# A minibinder at the surface of a DUF4985 protein

The starting design is an 85-residue minibinder that lays a loop and the face of a sheet against its target, a DUF4985 domain-containing protein from a Bacteroidales bacterium.

Target sequence: MHKPAVQLEYWAASWYGALYAQGQNWASKRYDPSVEYPEWASSDYKKTGFAEHLDAFIIGTYLEKVYGMNDAESIEYGLARGKRLLQGDCKMYGSIYALNYKDIEDAAYVCLMQSDGLMVFDIVQVIQFDLWDELKRAIDKSGY

Starting design: MKEVTLEVDVNGALLEVTLEVPEDISPSGVKLRMAQILTDADGNRFVLSAARIDKAEDPSEPATASFLIQREGEPDVVVSVPVEL

Predicted starting complex, target first:
């Protein structure tokens, strides 16, 4: 990429396989989806991966469970899966839906420690439900 | 944050893993913001995508480090090793 001033960011849901039909191979060219998804991915599909062209990938981990290193319903696993697919080709920002949690501190913290940042959908909900203290605690704990 | 280096055995392949951990250990306190690409002595490529450290209930026992690692072309696996902290 020829170093422009404009940063390129892309958002997609963490459940990668549901989006293949839309040409959204956000993963690294080094990740071979034919291993996990032989029903729709040939061994050549990895050549369409575009992670290396992004400055950041914003991964949709709008999941109600926070922890579970190998639990597909958890933010922790969703972030791990995103990292495995991106293989370090670009930054990855975890994201959370603010109303999924009684206390969003843990969800925010996991994103801040297990990815390169945090996006919260959305600021209206943060203001309406006064979630600033929870977010501040997560940020303070993470060392940002 | 401090660095801890551990040797991890993934189905016979030995990997060296370095983690950034907080001085005051908590689960998911391990900093792993990007995947780490690991290589064994034979040149096989592995992707480390998650790590956590858990204290034992018995404080005289070592903590456990757990890793989510994928060897290229295979499913990811969770592997665990004891760690002295």
């Amino acid at each position: 990429m020829h170093k422009p001033a404009v940063q390129l960011e892309y958002w997609a849901a963490s459940w990668y396989g549901a989006l293949y039909a839309q040409g959204q191979n956000w993963a690294s060219k080094r990740y071979d989806p034919s291993v996990e998804y032989p029903e729709w991915a040939s061994s050549d599909y990895k050549k369409t991966g575009f992670a290396e062209h992004l400055d950041a990938f914003i991964i949709g981990t709008y999941l109600e469970k926070v922890y579970g290193m190998n639990d597909a319903e958890s933010i922790e696993y969703g972030l791990a899966r995103g990292k495995r697919l991106l293989q370090g080709d670009c930054k990855m920002y975890g994201s959370i839906y603010a109303l999924n949690y009684k206390d969003i501190e843990d969800a925010a913290y996991v994103c801040l420690m297990q990815s390169d940042g945090l996006m919260v959908f959305d600021i209206v909900q943060v203001i309406q439900f006064d979630l600033w203290d929870e977010l501040k605690r997560a940020i303070d704990k993470s060392g940002y | 944050m401090k660095e801890v280096t551990l040797e991890v055995d993934v189905n016979g392949a030995l990997l060296e893993v370095t983690l950034e951990v907080p001085e005051d250990i908590s689960p998911s306190g391990v900093k792993l913001r990007m995947a780490q690409i690991l290589t064994d002595a034979d040149g096989n490529r592995f992707v480390l995508s998650a790590a956590r450290i858990d204290k034992a209930e018995d404080p005289s026992e070592p903590a456990t480090a757990s890793f989510l690692i994928q060897r290229e072309g295979e499913p990811d696996v969770v592997v665990s090793v004891p760690v002295e902290l």

In the binder's loop, Leu32 makes backbone hydrogen bonds with target Lys83 and Met113, while Arg33 reaches target Leu112 and Tyr144. The sheet covers target Met69 and the helical surface from Glu76 to Arg84.

All structures and binding outcomes here are computed predictions, not measurements. Each round applies replacements to the incumbent, the best design so far, and they carry forward only if they bring a predicted gain.

## The loop and the neighbouring sheet

What do A35P in the loop and A50G in strand 4 do together? They bring a predicted gain, and the variant becomes the incumbent. Where Ala35 touched target Lys83, the proline ring also reaches Gln87 and Gly88. Gly50 gives up most of alanine's contact with target Met69, while binder Ser49 gains a hydrogen bond to the backbone of target Ala80. Proline may stiffen the loop and glycine may let the strand settle closer, but their contributions are not separated.

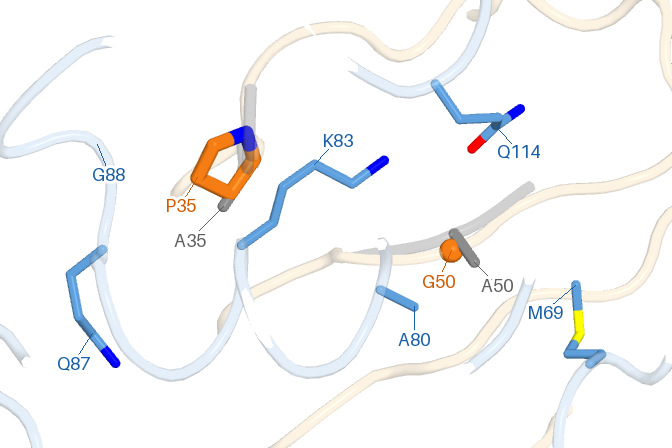
A35P and A50G near target Met69, Ala80, Lys83, Gln87 and Gly88, with old side chains gray, new ones orange and target residues blue. Each close-up shows one of several predicted models, with close polar atoms joined by dashes; the text goes by what most predictions agree on, which may be fewer bonds.

How does the design respond to V30T and M34S in the loop, with R52L in strand 4? Predicted affinity falls sharply, and the variant cannot be placed reliably. In the incumbent, Val30 bonds through its backbone to target Gln114, Met34 rests against target Gly88 and Asp116, and Arg52 forms a salt bridge with target Glu76. Serine's short reach and leucine's lack of charge are both plausible causes.

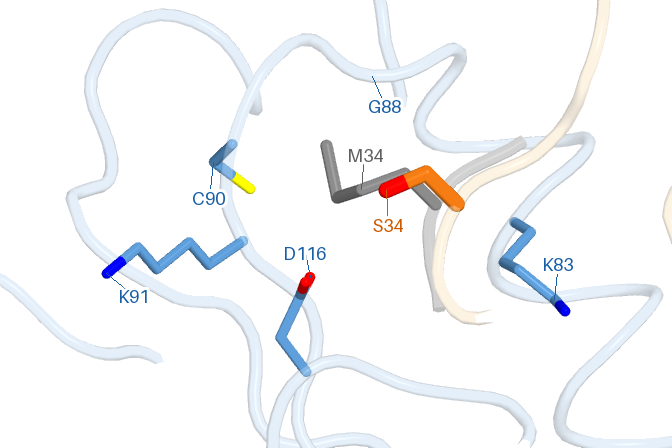
M34S beside target Lys83, Gly88 and Asp116.

What follows from S28R in the loop, R45S in strand 4 and Q70R in strand 5? The result is a large predicted loss. Arg28 keeps serine's contact with target Tyr67, but Ser45 loses the hydrogen bond to target Gln87. Arg70 gains a salt bridge with target Glu36, yet puts a positive charge beside target Arg84, where glutamine was neutral. Repulsion and the lost bond may outweigh the new pairing.

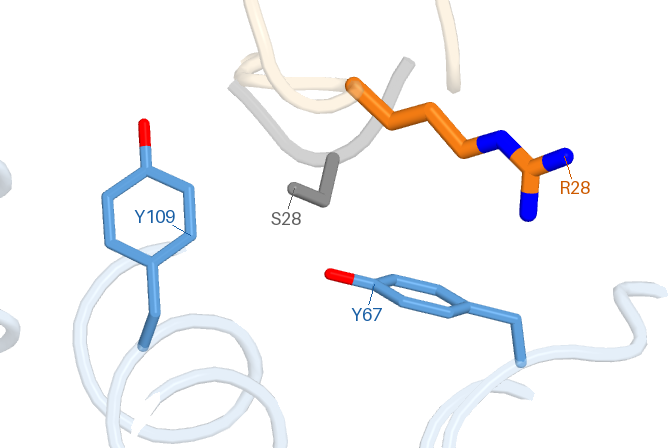
S28R beside target Tyr67 and Tyr109.

What if M34Q in the loop is paired with L68V in strand 5? Computed binding goes down steeply, with no dependable pose. Binder Leu68 normally lies against target Met69 and Tyr77, a hydrophobic patch that the shorter valine may struggle to reach. Glutamine also makes the side chain facing target Gly88 and Asp116 more polar without supplying a complementary charge. Either could contribute.

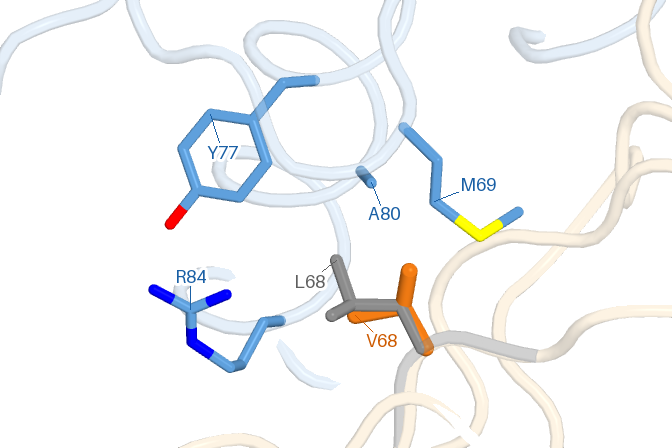
L68V laid onto the earlier design's pose, near target Met69, Tyr77, Ala80 and Arg84.

How do the loop replacements L32V and M34Y fare? They are predicted to be very damaging, and the binder's position becomes uncertain. Valine branches close to the main chain and might disturb Leu32's backbone bonds to target Lys83 and Met113. A rigid tyrosine ring may also fit poorly where flexible methionine lay against target Gly88 and Asp116.

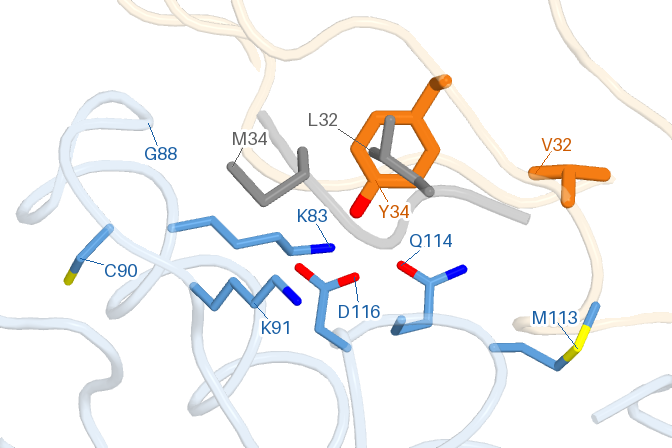
M34Y and L32V laid onto the earlier design's pose, near target Lys83, Gly88, Met113 and Asp116.

What is the effect of G29I in the loop, with S49E and G50L in strand 4? Predicted affinity decreases greatly, and no trustworthy complex emerges. In the incumbent, Ser49 nestles against target Ala80, Lys83 and Arg84, hydrogen bonding to the first two, while both glycines only graze the target. All three replacements add bulk, which may hold the surfaces apart.

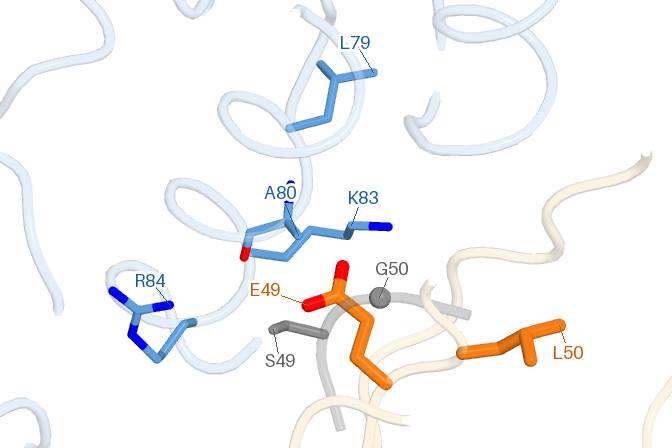
S49E and G50L laid onto the earlier design's pose, beside target Leu79, Ala80, Lys83 and Arg84.

Where do S28G, M34R and D76E, all in loops, take the design? Predicted affinity rises, and all three enter the incumbent. Arg34 gives up methionine's contact with target Gly88 but adds a salt bridge to target Asp116. Binder Glu76 preserves aspartate's salt bridge with target Arg84. Gly28 only brushes target Tyr67, which now hydrogen bonds to the backbone of binder Pro27, while binder Val30 and Ala51 lose backbone bonds to target Gln114. The new charge pair is an attractive explanation, though a resettled loop may matter too.

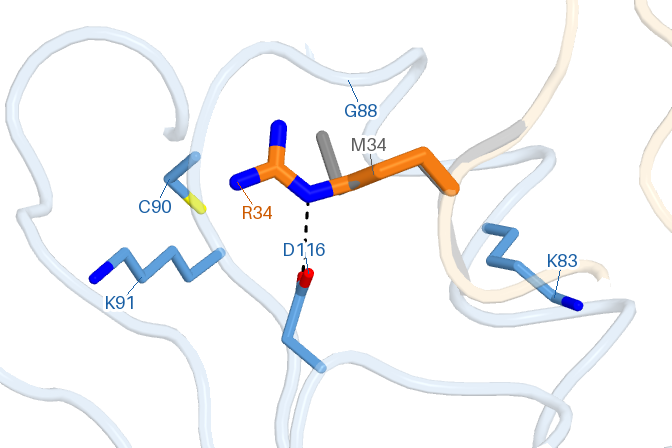
M34R among target Lys83, Gly88, Lys91 and Asp116.

What happens with L32K and R33Y in the loop and A51L in strand 4? There is a large predicted loss. Lys32 lacks leucine's backbone bonds to target Lys83 and Met113. Arg33 had hydrogen bonded to target Tyr144 and the backbones of Leu112 and Ser142, whereas Tyr33 merely skims the surface. Leu51, like alanine, makes little contact, so the loop's lost anchoring seems the likelier cause.

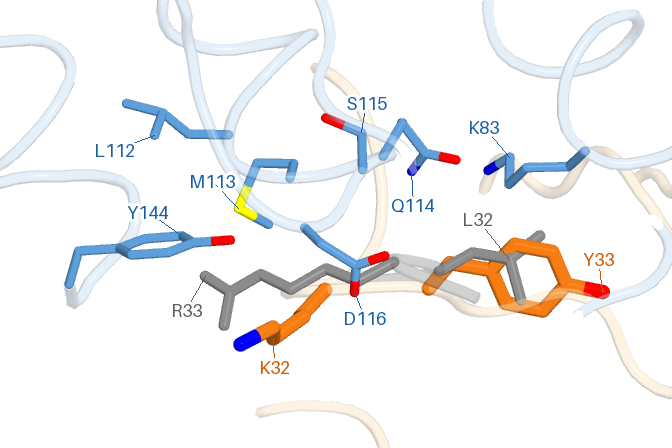
R33Y and L32K near target Lys83, Leu112, Met113 and Tyr144.

## Around the rim of the interface

How does computed binding respond to the loop replacements P22K, V30E and E76L? It stays about level, so the incumbent is kept. Lys22 reaches further than proline, touching target Met113 and Ser142 and bonding to the backbone of Lys141. Glu30 restores a backbone bond to target Gln114. Leu76 still touches target Arg84 but cannot form the salt bridge, and binder Pro27 and Ser49 each lose a hydrogen bond. These changes appear to cancel.

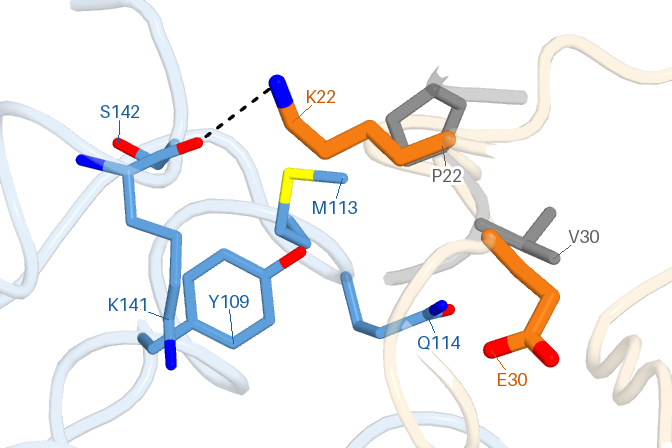
P22K and V30E near target Met113, Gln114, Lys141 and Ser142.

What comes of two lysines, S66K in strand 5 and E76K in a loop? Predicted affinity falls a long way, leaving the pose unresolved. Ser66 had touched target Met69, and binder Glu76 had paired with target Arg84. Since a neutral residue at binder position 76 was tolerated in the previous combination, repulsion from a reversed charge seems a better explanation than the missing bridge alone. Lys66 may also crowd target Met69.

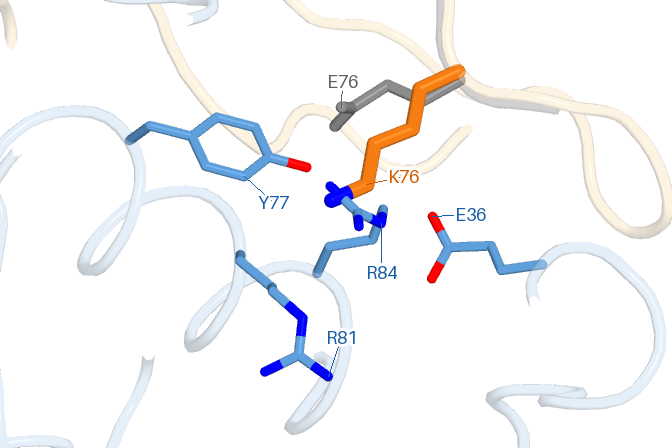
E76K laid onto the earlier design's pose, near target Glu36, Tyr77, Arg81 and Arg84.

What about L19A in strand 2, L32I in the loop and Q70R in strand 5? Computed binding goes down. Binder position 19 has no stable target contact before or after, and Ile32 keeps leucine's backbone bonds while adding contact with target Gln114. Arg70 again sets a like charge beside target Arg84. That makes it a suspect, although shrinking Leu19 could weaken the binder's own fold.

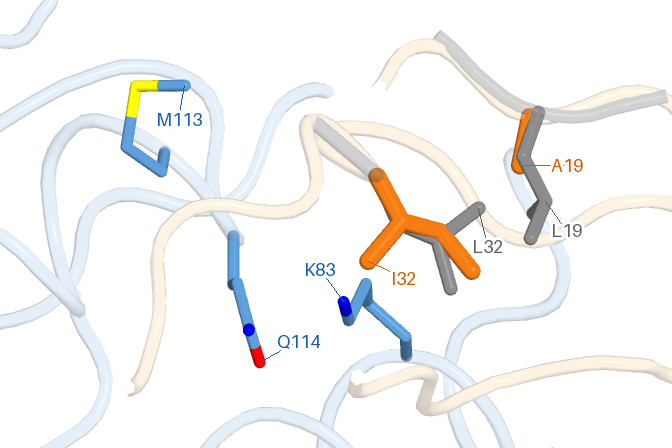
L32I and L19A, shown with target Lys83, Met113 and Gln114.

What do P35A in the loop and T39E in strand 3 change? The pair is predicted to be tolerated, with no clear gain or loss, and the incumbent stays. Ala35 retains contact with target Lys83 and Gln87 but lets go of Gly88, while neither threonine nor glutamate at binder position 39 engages the target. Proline therefore looks dispensable in this setting.

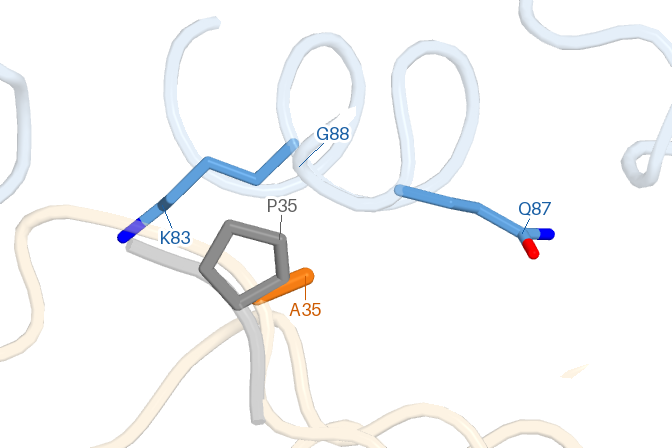
P35A beside target Lys83, Gln87 and Gly88.

How do M1L at the amino terminus, V30T in the loop and A51Y in strand 4 turn out? Predicted affinity decreases sharply. These positions make at most glancing contact before and after, so their own contacts explain little. Elsewhere, binder Pro27 loses its bond to target Tyr67, and binder Arg33 its bond to target Tyr144, suggesting an indirect disturbance of the loop.

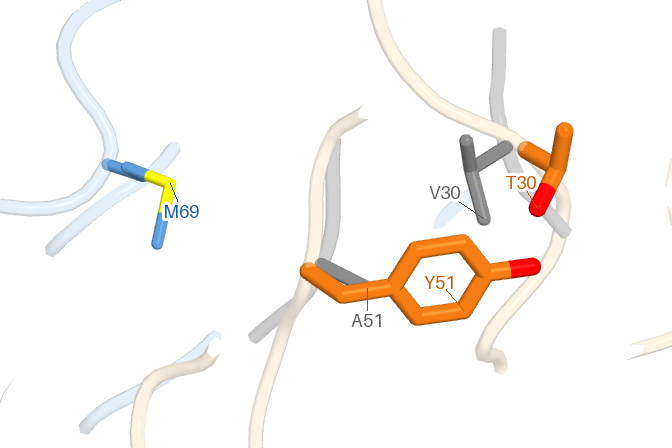
V30T and A51Y, shown with target Met69.

## The surface around target Leu112 and Tyr144

What results from R33D in the loop and S49W in strand 4? The combination is predicted to be severely damaging, and no reliable arrangement is found. Aspartate cannot donate arginine's hydrogen bonds to the target backbone, and it would bring negative charge near target Asp116. Tryptophan is probably too large for serine's place against target Ala80 and Lys83. Either might be enough.

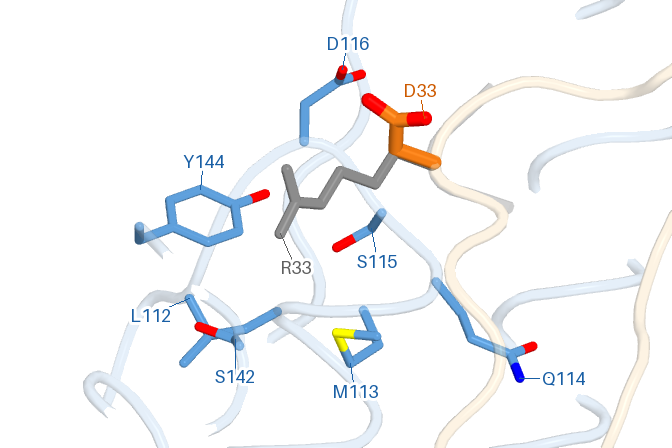
R33D near target Leu112, Asp116, Ser142 and Tyr144.

What if consecutive loop residues change through R33Q, R34K and P35D? Predicted affinity falls. None of the new residues holds a steady contact: the hydrogen bonds of Arg33, the salt bridge from Arg34 to target Asp116 and the packing of Pro35 all disappear. Lysine's positive charge does not preserve the bridge here, though its altered neighbours may be responsible.

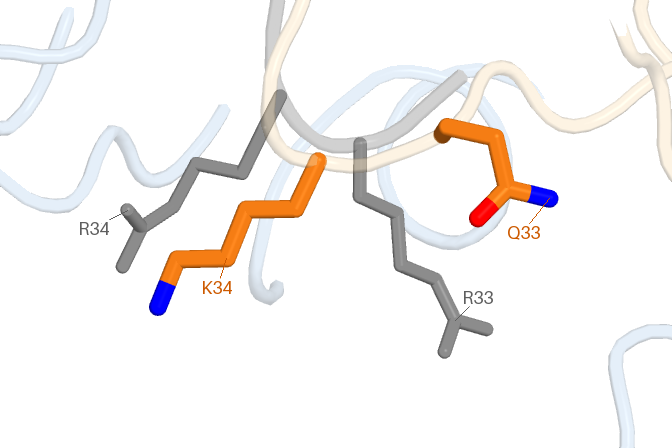
R33Q and R34K, with the old binder laid onto the new pose.

How does R33Y in the loop behave alongside I37Y in strand 3? The pair gives a predicted loss. Tyr33 lies against target Met113, Ser115 and Tyr144, as arginine did, but makes none of its hydrogen bonds. Where Ile37 hardly reached the target, Tyr37 bonds to target Arg30 and the backbone of Gln87, while binder Arg45 loses its own bond to that glutamine. Packing alone seems a poor substitute for arginine's polar contacts.

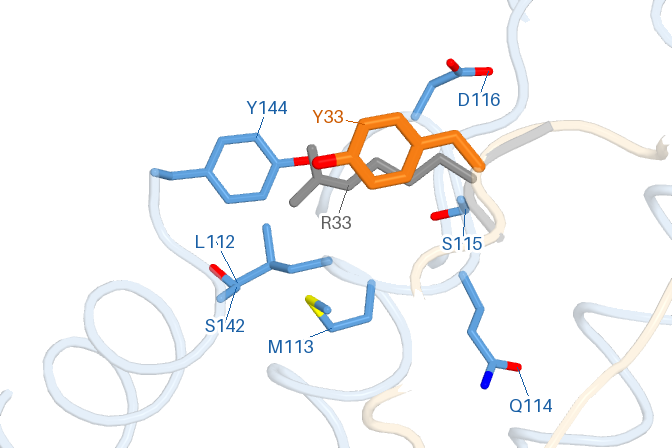
R33Y near target Leu112, Met113, Ser115, Ser142 and Tyr144.

## The whole interface

The best design is the incumbent from the seventh round, carrying S28G, M34R, A35P, A50G and D76E. It shows a large predicted gain over the start, and its interface is modelled with confidence.

Final design: MKEVTLEVDVNGALLEVTLEVPEDISPGGVKLRRPQILTDADGNRFVLSGARIDKAEDPSEPATASFLIQREGEPEVVVSVPVEL

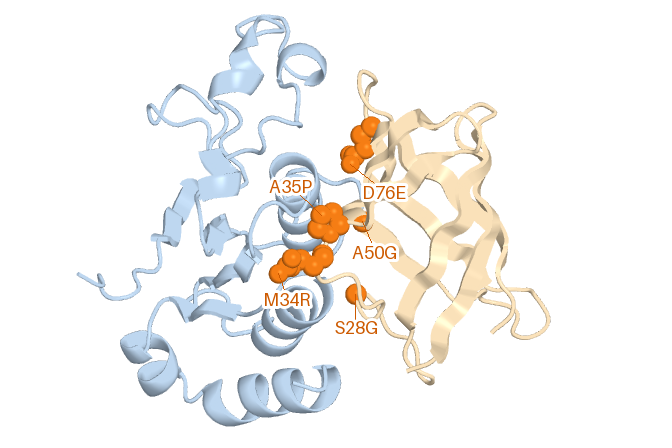
The final complex, with the target pale blue, the binder pale orange and side chains that differ from the start as orange spheres.

Because every round combines replacements, preferences at single positions are inferences. The predictions favor a binder loop anchored by hydrogen bonds: Leu32 bonding through its backbone to target Lys83 and Met113, and arginine at 33 reaching target Leu112, Ser142 and Tyr144. Beside them, they favor arginine at 34 to pair with target Asp116, and a compact proline or alanine at 35.

On the binder's sheet, they favor small residues at 49 and 50 against the target helix, a hydrophobic Leu68 over target Met69 and Tyr77, Arg45 bonded to target Gln87, and Arg52 opposite target Glu76. Facing target Arg84, they favor neutral Gln70 and an acidic residue at binder position 76, although leucine there is tolerated in one combination.

The predictions argue against bulk at binder positions 29 and 49 to 51, positive charge at 70 or 76, and any replacement that costs Arg33 its hydrogen bonds.